# Reshaping a nanobody against rodent KHDC1-like protein

The target, KHDC1-like protein from rodents: MGAWWTWPENFDAPLVFYLTEEQEKVIFGQGDAFLPCIEKHSHTLIQLEPWFTATSHTQVTVVGPPKAKQWLRNMVQYLGHQDARCQAQGLEMLQHVRSQPLTKEDLAFSFIACPDTVLLLS

The starting nanobody, numbered sequentially along its chain: QVQLVESGGGLVQAEGSLRLSCLVSGDIFDLYLMGWYRQAPGKQREFVARIFGGDSTEYADSVRGRFTISKDNSKKTLYLQMGSLQPEDTAVYYCRLSQGGTYWGQGTQVTVSS

Predicted starting complex, target first:
């Protein structure tokens, strides 16, 4: 996990998704205060920028190891899911990545299938 | 503390060329997830080009084929080679870095006369 940025392939196929203003505040905190710790703990670099073709949206661009990008994508999907169990899982993932680094075991763990998978990228 | 200093702007005739430079100082991994943005008078700042890392890049449709983003890690410098410049390219051009937060340069003026 350490020097992931020394591997050129970790910059291929950036993960791009869009958050509402509310989702950005939930994930990254007021003024994106949690962005640095989420980057550090998820082994990624994250760029946030206004998405002018959608009202109050933020475009998120993530580079990093594929499993780290997928982990973050799963967290966002769970946080935005209609099912309360999935939302609770997403919140636990968020609290985890804010407080401590993701381990290889964390990144390998892709468990809880949400009922009727819904990709919530808006 | 990370600092970005742009240079290379100026006045140029249409169809001309310019190369912008962005010198990066401070404690960073290297020149990853950096880009160029521009703001024309009366308009919102818009994306121009970005480099993710390795050779992975992205361009706005309006500049694709005319502009080339590149970097020199040994000089800690990001470049934007601008060719076939048109009056609508007139703007203040900004360098951006996204590592442990967002950093912007002060900008460099590019003016393209007809």
């Amino acid at each position: 996990m350490g020097a992931w940025w020394t591997w050129p392939e970790n910059f291929d196929a950036p993960l791009v998704f869009y958050l509402t203003e509310e989702q950005e505040k939930v994930i990254f905190g007021q003024g994106d205060a949690f962005l640095p710790c989420i980057e550090k703990h998820s082994h990624t670099l994250i760029q946030l920028e206004p998405w002018f073709t959608a009202t109050s949206h933020t475009q998120v661009t993530v580079v990093g190891p594929p499993k780290a990008k997928q982990w973050l994508r799963n967290m966002v999907q769970y946080l935005g899911h209609q099912d309360a169990r999935c939302q609770a899982q997403g919140l636990e993932m968020l609290q985890h990545v804010r407080s401590q680094p993701l381990t290889k075991e964390d990144l390998a763990f892709s468990f809880i299938a949400c009922p009727d998978t819904v990709l919530l990228l808006s | 503390q990370v600092q970005l200093v742009e240079s290379g702007g100026g006045l140029v005739q249409a169809e001309g060329s310019l190369r912008l430079s962005c010198l990066v100082s401070g404690d960073i991994f290297d020149l990853y997830l950096m880009g160029w943005y521009r703001q024309a008078p009366g308009k919102q700042r818009e994306f121009v080009a970005r480099i993710f890392g390795g050779d992975s890049t992205e361009y706005a449709d309006s500049v694709r084929g005319r502009f080339t983003i590149s970097k020199d890690n040994s000089k800690k410098t990001l470049y934007l080679q601008m060719g076939s410049l048109q009056p609508e390219d007139t703007a203040v051009y900004y360098c951006r870095l996204s590592q442990g937060g967002t950093y912007w340069g002060q900008g460099t003026q590019v003016t393209v006369s007809s």

Every structure and outcome here comes from prediction, not from laboratory measurement.

## 1. Tyr32Trp + Arg96Tyr

The nanobody's Tyr32, in CDR1, touches target Trp5 and Phe11 and hydrogen-bonds to Trp5's backbone. Its Arg96, in CDR3, touches target Gln47, bonds to Leu48's backbone and forms a salt bridge with Glu49. What do new rings here bring?

The mutant is far inferior to the starting design by the score, with no reliable placement. Losing the charge that complements Glu49 may matter, as may tryptophan's bulk.

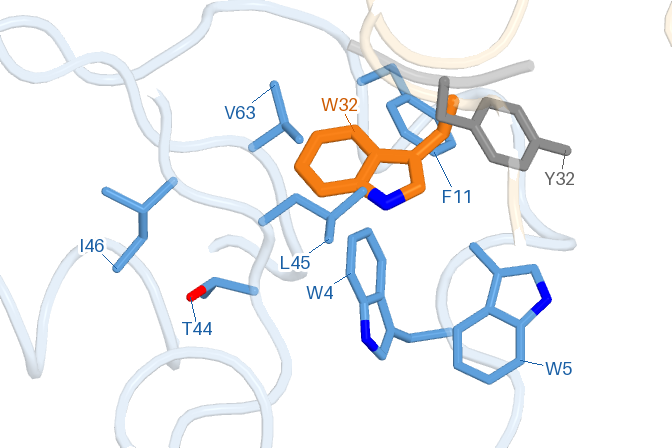
Tyr32Trp laid onto the earlier pose near target Trp5 and Phe11, with the old side chain gray, the new orange and target residues blue. Each close-up shows one of several predicted models, with close polar atoms joined by dashes; only those that persist from model to model count as bonds in the text.

## 2. Met34Ala + Ser98Lys + Gln99Phe

Binder Met34, in CDR1, has no steady target contact. In CDR3, Ser98 hydrogen-bonds to target Gln47, and Gln99 rests against target Leu45. How does replacing all three fare?

It is computed to be strongly unfavorable, and the binding mode becomes uncertain. Lysine may crowd Gln47, while alanine may leave a cavity inside the nanobody.

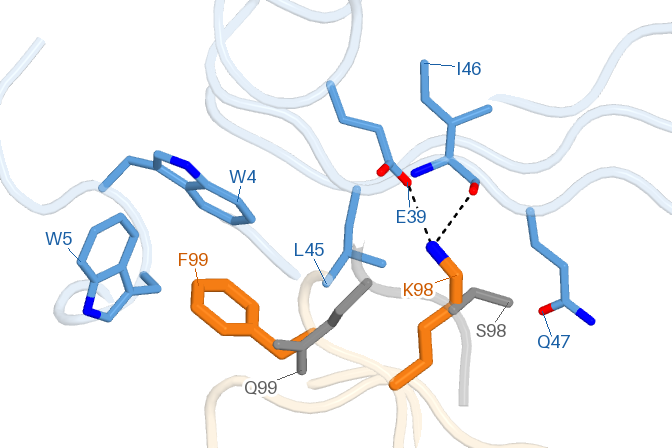
Ser98Lys and Gln99Phe near target Glu39, Leu45 and Gln47.

## 3. Phe29Leu + Arg50Tyr

Binder Phe29, in CDR1, lies against target Trp5 and Leu45. Arg50, in CDR2, hydrogen-bonds to target Gln47 and pairs with Glu49. What happens when one loses a ring and the other gains one?

By the score, the result is far inferior, and no dependable pose emerges. Leucine offers less surface and tyrosine cannot form the salt bridge; either could be responsible.

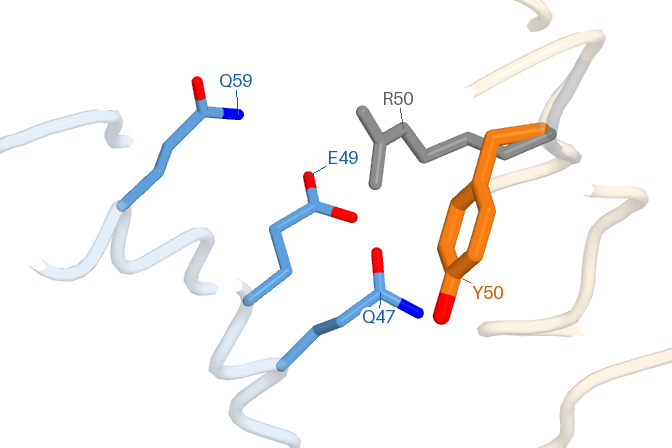
Arg50Tyr laid onto the earlier pose near target Gln47, Glu49 and Gln59.

## 4. Phe29Ser + Gln99Phe

Binder Phe29 and Gln99 both touch target Leu45, and Phe29 also meets Trp5. What comes of moving the ring from CDR1 to CDR3?

The exchange is computed to be highly unfavorable, leaving the placement unresolved. Serine probably cannot cover the hydrophobic patch, though Phe99 may contribute too.

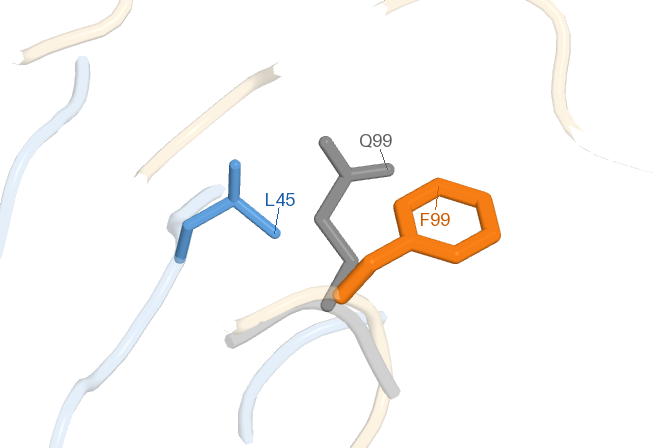
Gln99Phe laid onto the earlier pose beside target Leu45.

## 5. Ser56Pro + Ser98Tyr

Binder Ser56, in CDR2, hydrogen-bonds to the backbone of target Phe11, and Ser98 to target Gln47. How do proline and tyrosine compare?

This mutant is much inferior by the score and cannot be placed with confidence. Proline may distort CDR2, or tyrosine may be too large beside Gln47. The starting design remains the current lead.

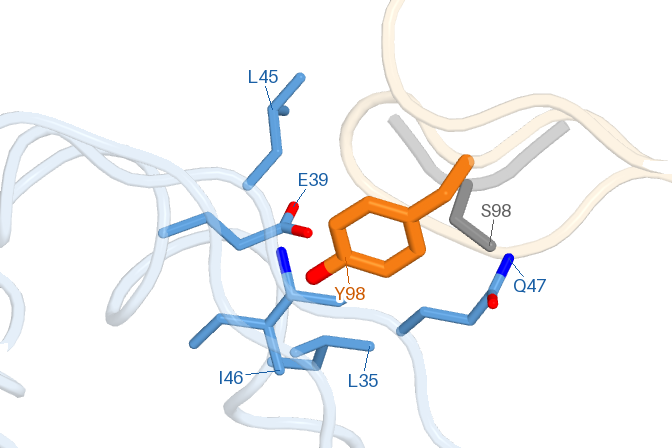
Ser98Tyr laid onto the earlier pose near target Leu35, Glu39 and Gln47.

## 6. Tyr32Phe + Arg50Lys + Gly100Tyr

Binder Tyr32 bonds to target Trp5's backbone, Arg50 engages target Gln47 and Glu49, and Gly100, in CDR3, offers only a backbone hydrogen bond to target Glu39. What follows from changing them together?

The mutant is far superior by the score and becomes the current lead, carrying all three changes forward.

Phe32 gives up the hydrogen bond but touches target Leu45 as well as Trp5 and Phe11. Lys50 keeps arginine's partners. Tyr100 retains the backbone bond and lies against target Pro36, Glu39, Lys40 and Leu45. Binder Gly101 also gains a backbone bond to Glu39, while Ser56 loses its bond. Added nonpolar contact plausibly helps, but no single change can claim the credit.

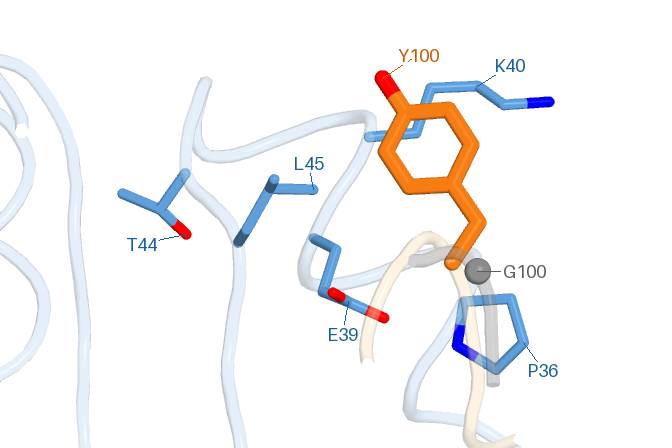
Gly100Tyr among target Pro36, Glu39, Lys40 and Leu45.

## 7. Phe32Tyr + Ser98Lys + Gln99Phe

In the current lead, Phe32 touches target Trp5, Phe11 and Leu45, Ser98 bonds to Gln47, and Gln99 meets Leu45. What do an added hydroxyl, charge and ring do?

They are computed to be strongly unfavorable, and the pose shifts. Lys98 forms a salt bridge with target Glu39 and Phe99 meets Trp5 and Leu45, but Tyr32 keeps only Phe11. Binder Lys50 and Arg96 lose their bonds to target Gln47 and Leu48, so the new contacts seem to come at the expense of established ones.

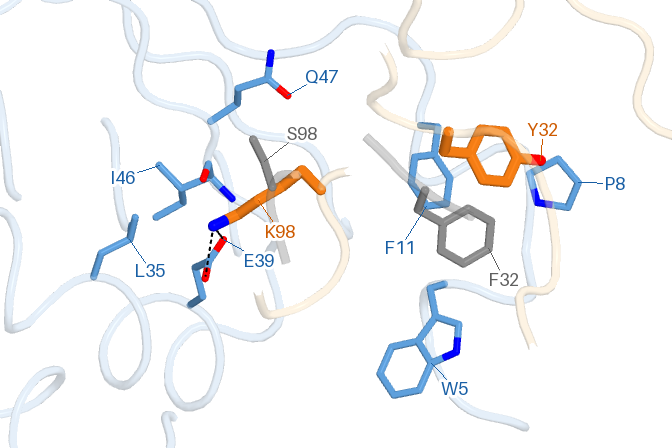
Ser98Lys and Phe32Tyr near target Phe11, Glu39, Ile46 and Gln47.

## 8. Phe29Trp + Tyr100Phe

Binder Phe29 touches target Trp5 and Leu45, while Tyr100 lies along the target's Pro36–Lys40 helix and Leu45. What if one ring grows and the other loses its hydroxyl?

The pair is computed to be favorable, and both changes join the current lead. Trp29 now reaches target Trp4 too. Phe100 loses Pro36 but keeps the other contacts, including the backbone bond. Broader aromatic coverage at 29 is a plausible reason, although the hydroxyl's removal could also help.

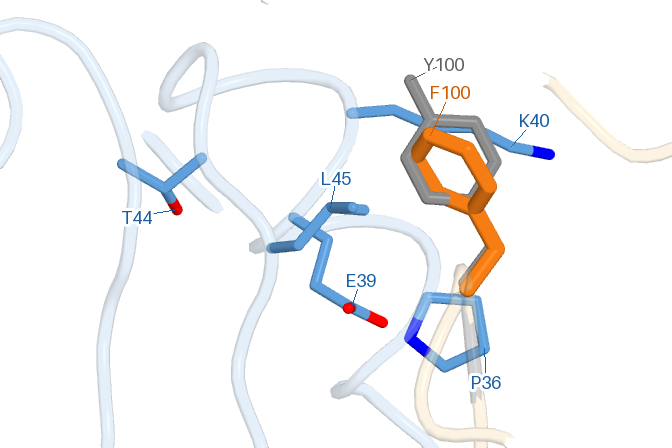
Tyr100Phe near target Pro36, Glu39, Lys40 and Leu45.

## 9. Phe32Tyr + Gln99Phe

Binder Phe32 and Gln99 share target Leu45, with Phe32 also against Trp5 and Phe11. How do these changes fare with Ser98 left in place?

The mutant is far inferior to the current lead by the score, and its docking is uncertain. These changes therefore cause trouble without Lys98, perhaps by disturbing the fit around Leu45.

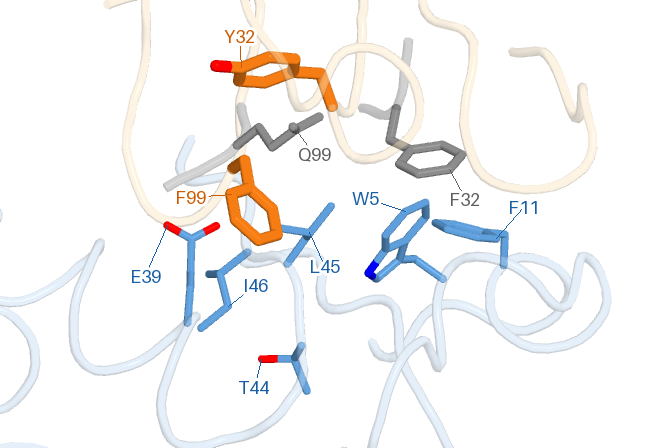
Gln99Phe and Phe32Tyr laid onto the earlier pose near target Trp5, Phe11 and Leu45.

## 10. Gly53Phe + Gln99Leu

Binder Gly53, in CDR2, only grazes target Phe11, and Gln99 touches target Leu45. What do hydrophobic side chains do beside these hydrophobic partners?

They are computed to be very unfavorable, with no trustworthy arrangement of the complex. The loop may need glycine's flexibility or small size, though leucine's role cannot be separated.

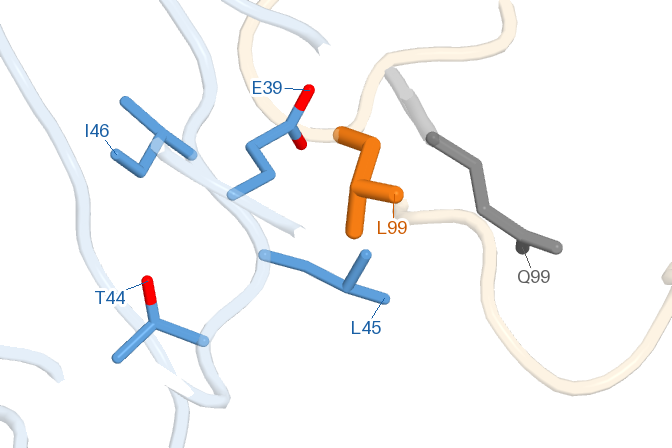
Gln99Leu laid onto the earlier pose near target Thr44, Leu45 and Ile46.

## 11. Phe32Tyr + Lys50Arg

Binder Phe32 sits against target Trp5, Phe11 and Leu45, and Lys50 engages Gln47 and Glu49. What happens when both return to their starting identities?

By the score, this reversal is far inferior. Tyr32 regains the bond to Trp5's backbone but loses Leu45, while Arg50 keeps lysine's partners. Such modest differences hardly explain the size of the drop, but at least one of Phe32 and Lys50 evidently matters.

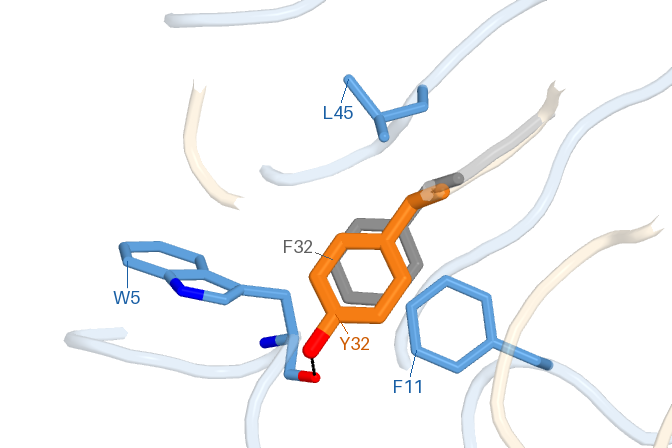
Phe32Tyr beside target Trp5, Phe11 and Leu45.

## 12. Phe32Tyr + Phe100Tyr

Both binder rings touch target Leu45, with Phe32 also meeting Trp5 and Phe11, and Phe100 meeting Glu39 and Lys40. What does a hydroxyl on each do?

The additions are computed to be unfavorable. Tyr100 reproduces phenylalanine's contacts, while Tyr32 again trades Leu45 for the backbone bond to Trp5. This suggests that nonpolar contact is worth more at 32 than that bond.

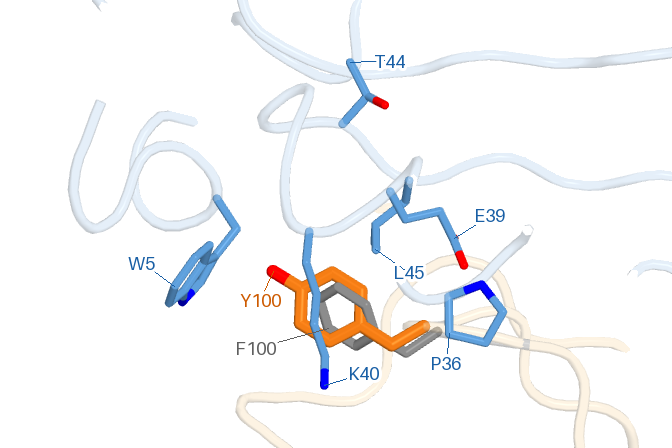
Phe100Tyr near target Glu39, Lys40 and Leu45.

## 13. Gln99Phe + Phe100Tyr

Binder Gln99 touches target Leu45, and Phe100 spans Glu39, Lys40 and Leu45. How does a phenylalanine–tyrosine pair compare?

It is inferior by the score. Phe99 still meets only Leu45, and Tyr100 adds Pro36. Elsewhere, binder Lys50 gains a bond to target Gln59, but Phe32 loses target Trp5 and binder Phe52 loses target Thr61. The extra bulk may unsettle neighboring contacts.

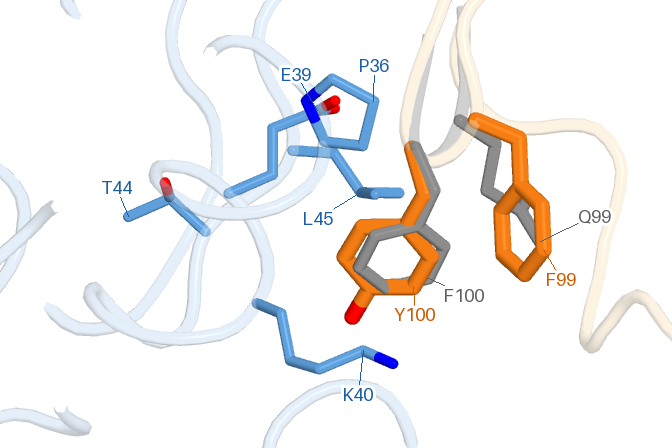
Phe100Tyr and Gln99Phe near target Pro36, Glu39, Lys40 and Leu45.

## 14. Trp29Ser + Gln99Phe + Phe100Tyr

Binder Trp29 covers target Trp4, Trp5 and Leu45. What if it becomes serine while Gln99 and Phe100, also against Leu45, change as in the previous mutant?

This combination is computed to be strongly unfavorable against the current lead. Ser29 makes only a hydrogen bond to Trp5, and binder Lys50 loses its salt bridge with target Glu49. Since only Trp29Ser separates this mutant from the previous one, the steeper fall suggests that the large ring matters.

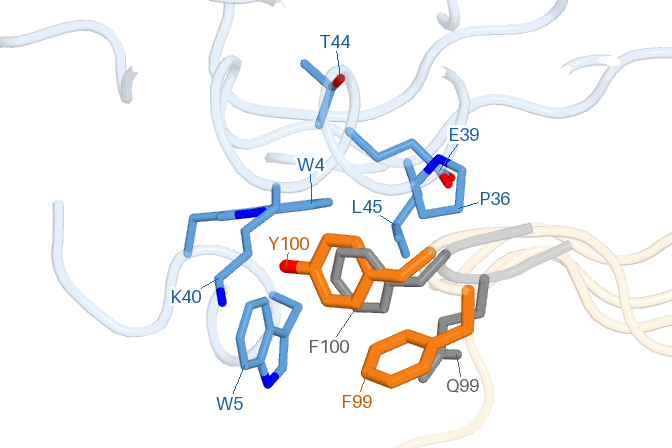
Phe100Tyr and Gln99Phe near target Trp5, Glu39, Lys40 and Leu45.

## 15. Ser98Lys + Gln99Phe + Phe100Tyr

Binder Ser98 bonds to target Gln47, next to Gln99 and Phe100 on target Leu45. How does lysine fare alongside the same phenylalanine–tyrosine pair?

The mutant is far inferior by the score and adopts a different pose. Lys98 leaves Gln47 for a salt bridge with target Glu39, Phe99 adds Trp5, and Tyr100 reaches Trp4, Trp5 and Thr44. Comparison with mutant 13 implicates Ser98Lys, whose long side chain probably pulls the interface out of register.

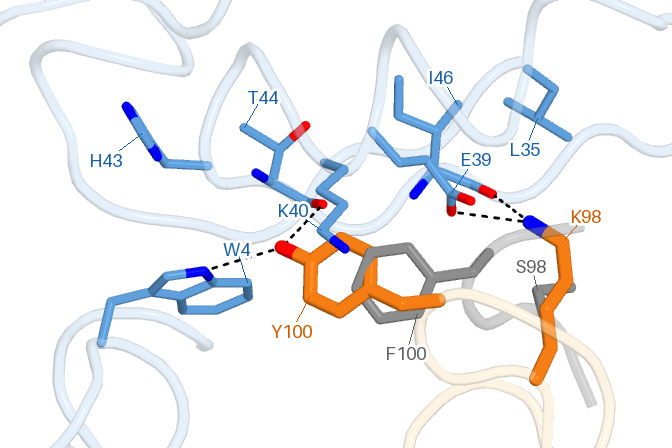
Phe100Tyr and Ser98Lys near target Trp4, Glu39, Lys40 and Thr44.

## 16. Ser98Ala + Gln99Asp + Phe100Pro

These CDR3 residues contact target Gln47, Leu45 and the helix bearing Glu39. What do smaller replacements achieve?

They are computed to be highly unfavorable, and the prediction settles on no credible pose. Alanine cannot make serine's side-chain bond, aspartate brings negative charge near Glu39, and proline lacks both an aromatic ring and a backbone NH. Any of these could contribute.

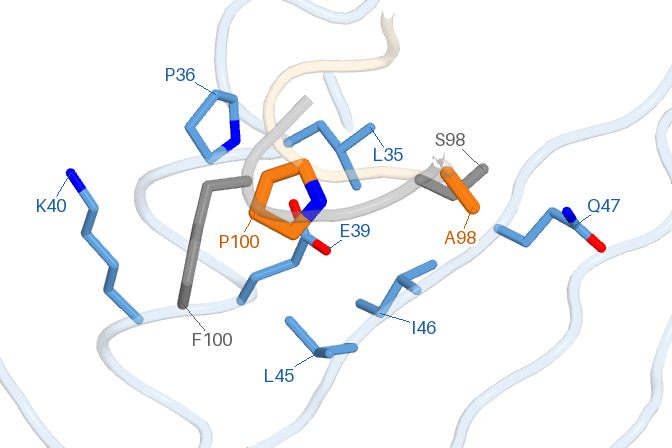
Phe100Pro and Ser98Ala laid onto the earlier pose near target Glu39, Leu45 and Gln47.

## What this target wants

The best design is mutant 8, carrying Phe29Trp + Tyr32Phe + Arg50Lys + Gly100Phe. It is far superior to the start by the score, and its predicted interface is moderately confident.

Its sequence: QVQLVESGGGLVQAEGSLRLSCLVSGDIWDLFLMGWYRQAPGKQREFVAKIFGGDSTEYADSVRGRFTISKDNSKKTLYLQMGSLQPEDTAVYYCRLSQFGTYWGQGTQVTVSS

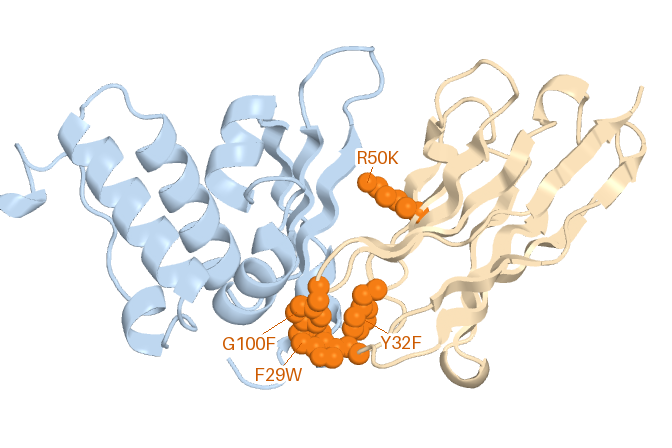
The whole final complex, with the target pale blue, the binder pale orange and side chains that differ from the start as orange spheres.

The predictions favor aromatic coverage around target Leu45. Binder Trp29 and Phe32 extend it toward target Trp4, Trp5 and Phe11, while Phe100 lies against the Glu39–Lys40 helix, with backbone bonds from Phe100 and Gly101 to Glu39. Binder Leu33 and Phe52, never varied, add nonpolar contact.

Around target Gln47 and Glu49, the favored design is polar. Binder Lys50 and Arg96 supply positive charge, and Tyr37 and the small Ser98 supply hydrogen bonds.

The predictions argue against serine at binder position 29 and lysine at 98. With less certainty, because the changes came in combination, they also discourage tyrosine at 32, uncharged rings at 50 or 96, hydrophobic replacements for Gln99, bulk at 53 and proline at 56 or 100. New contacts are favored when they leave the existing pose and its polar anchors in place.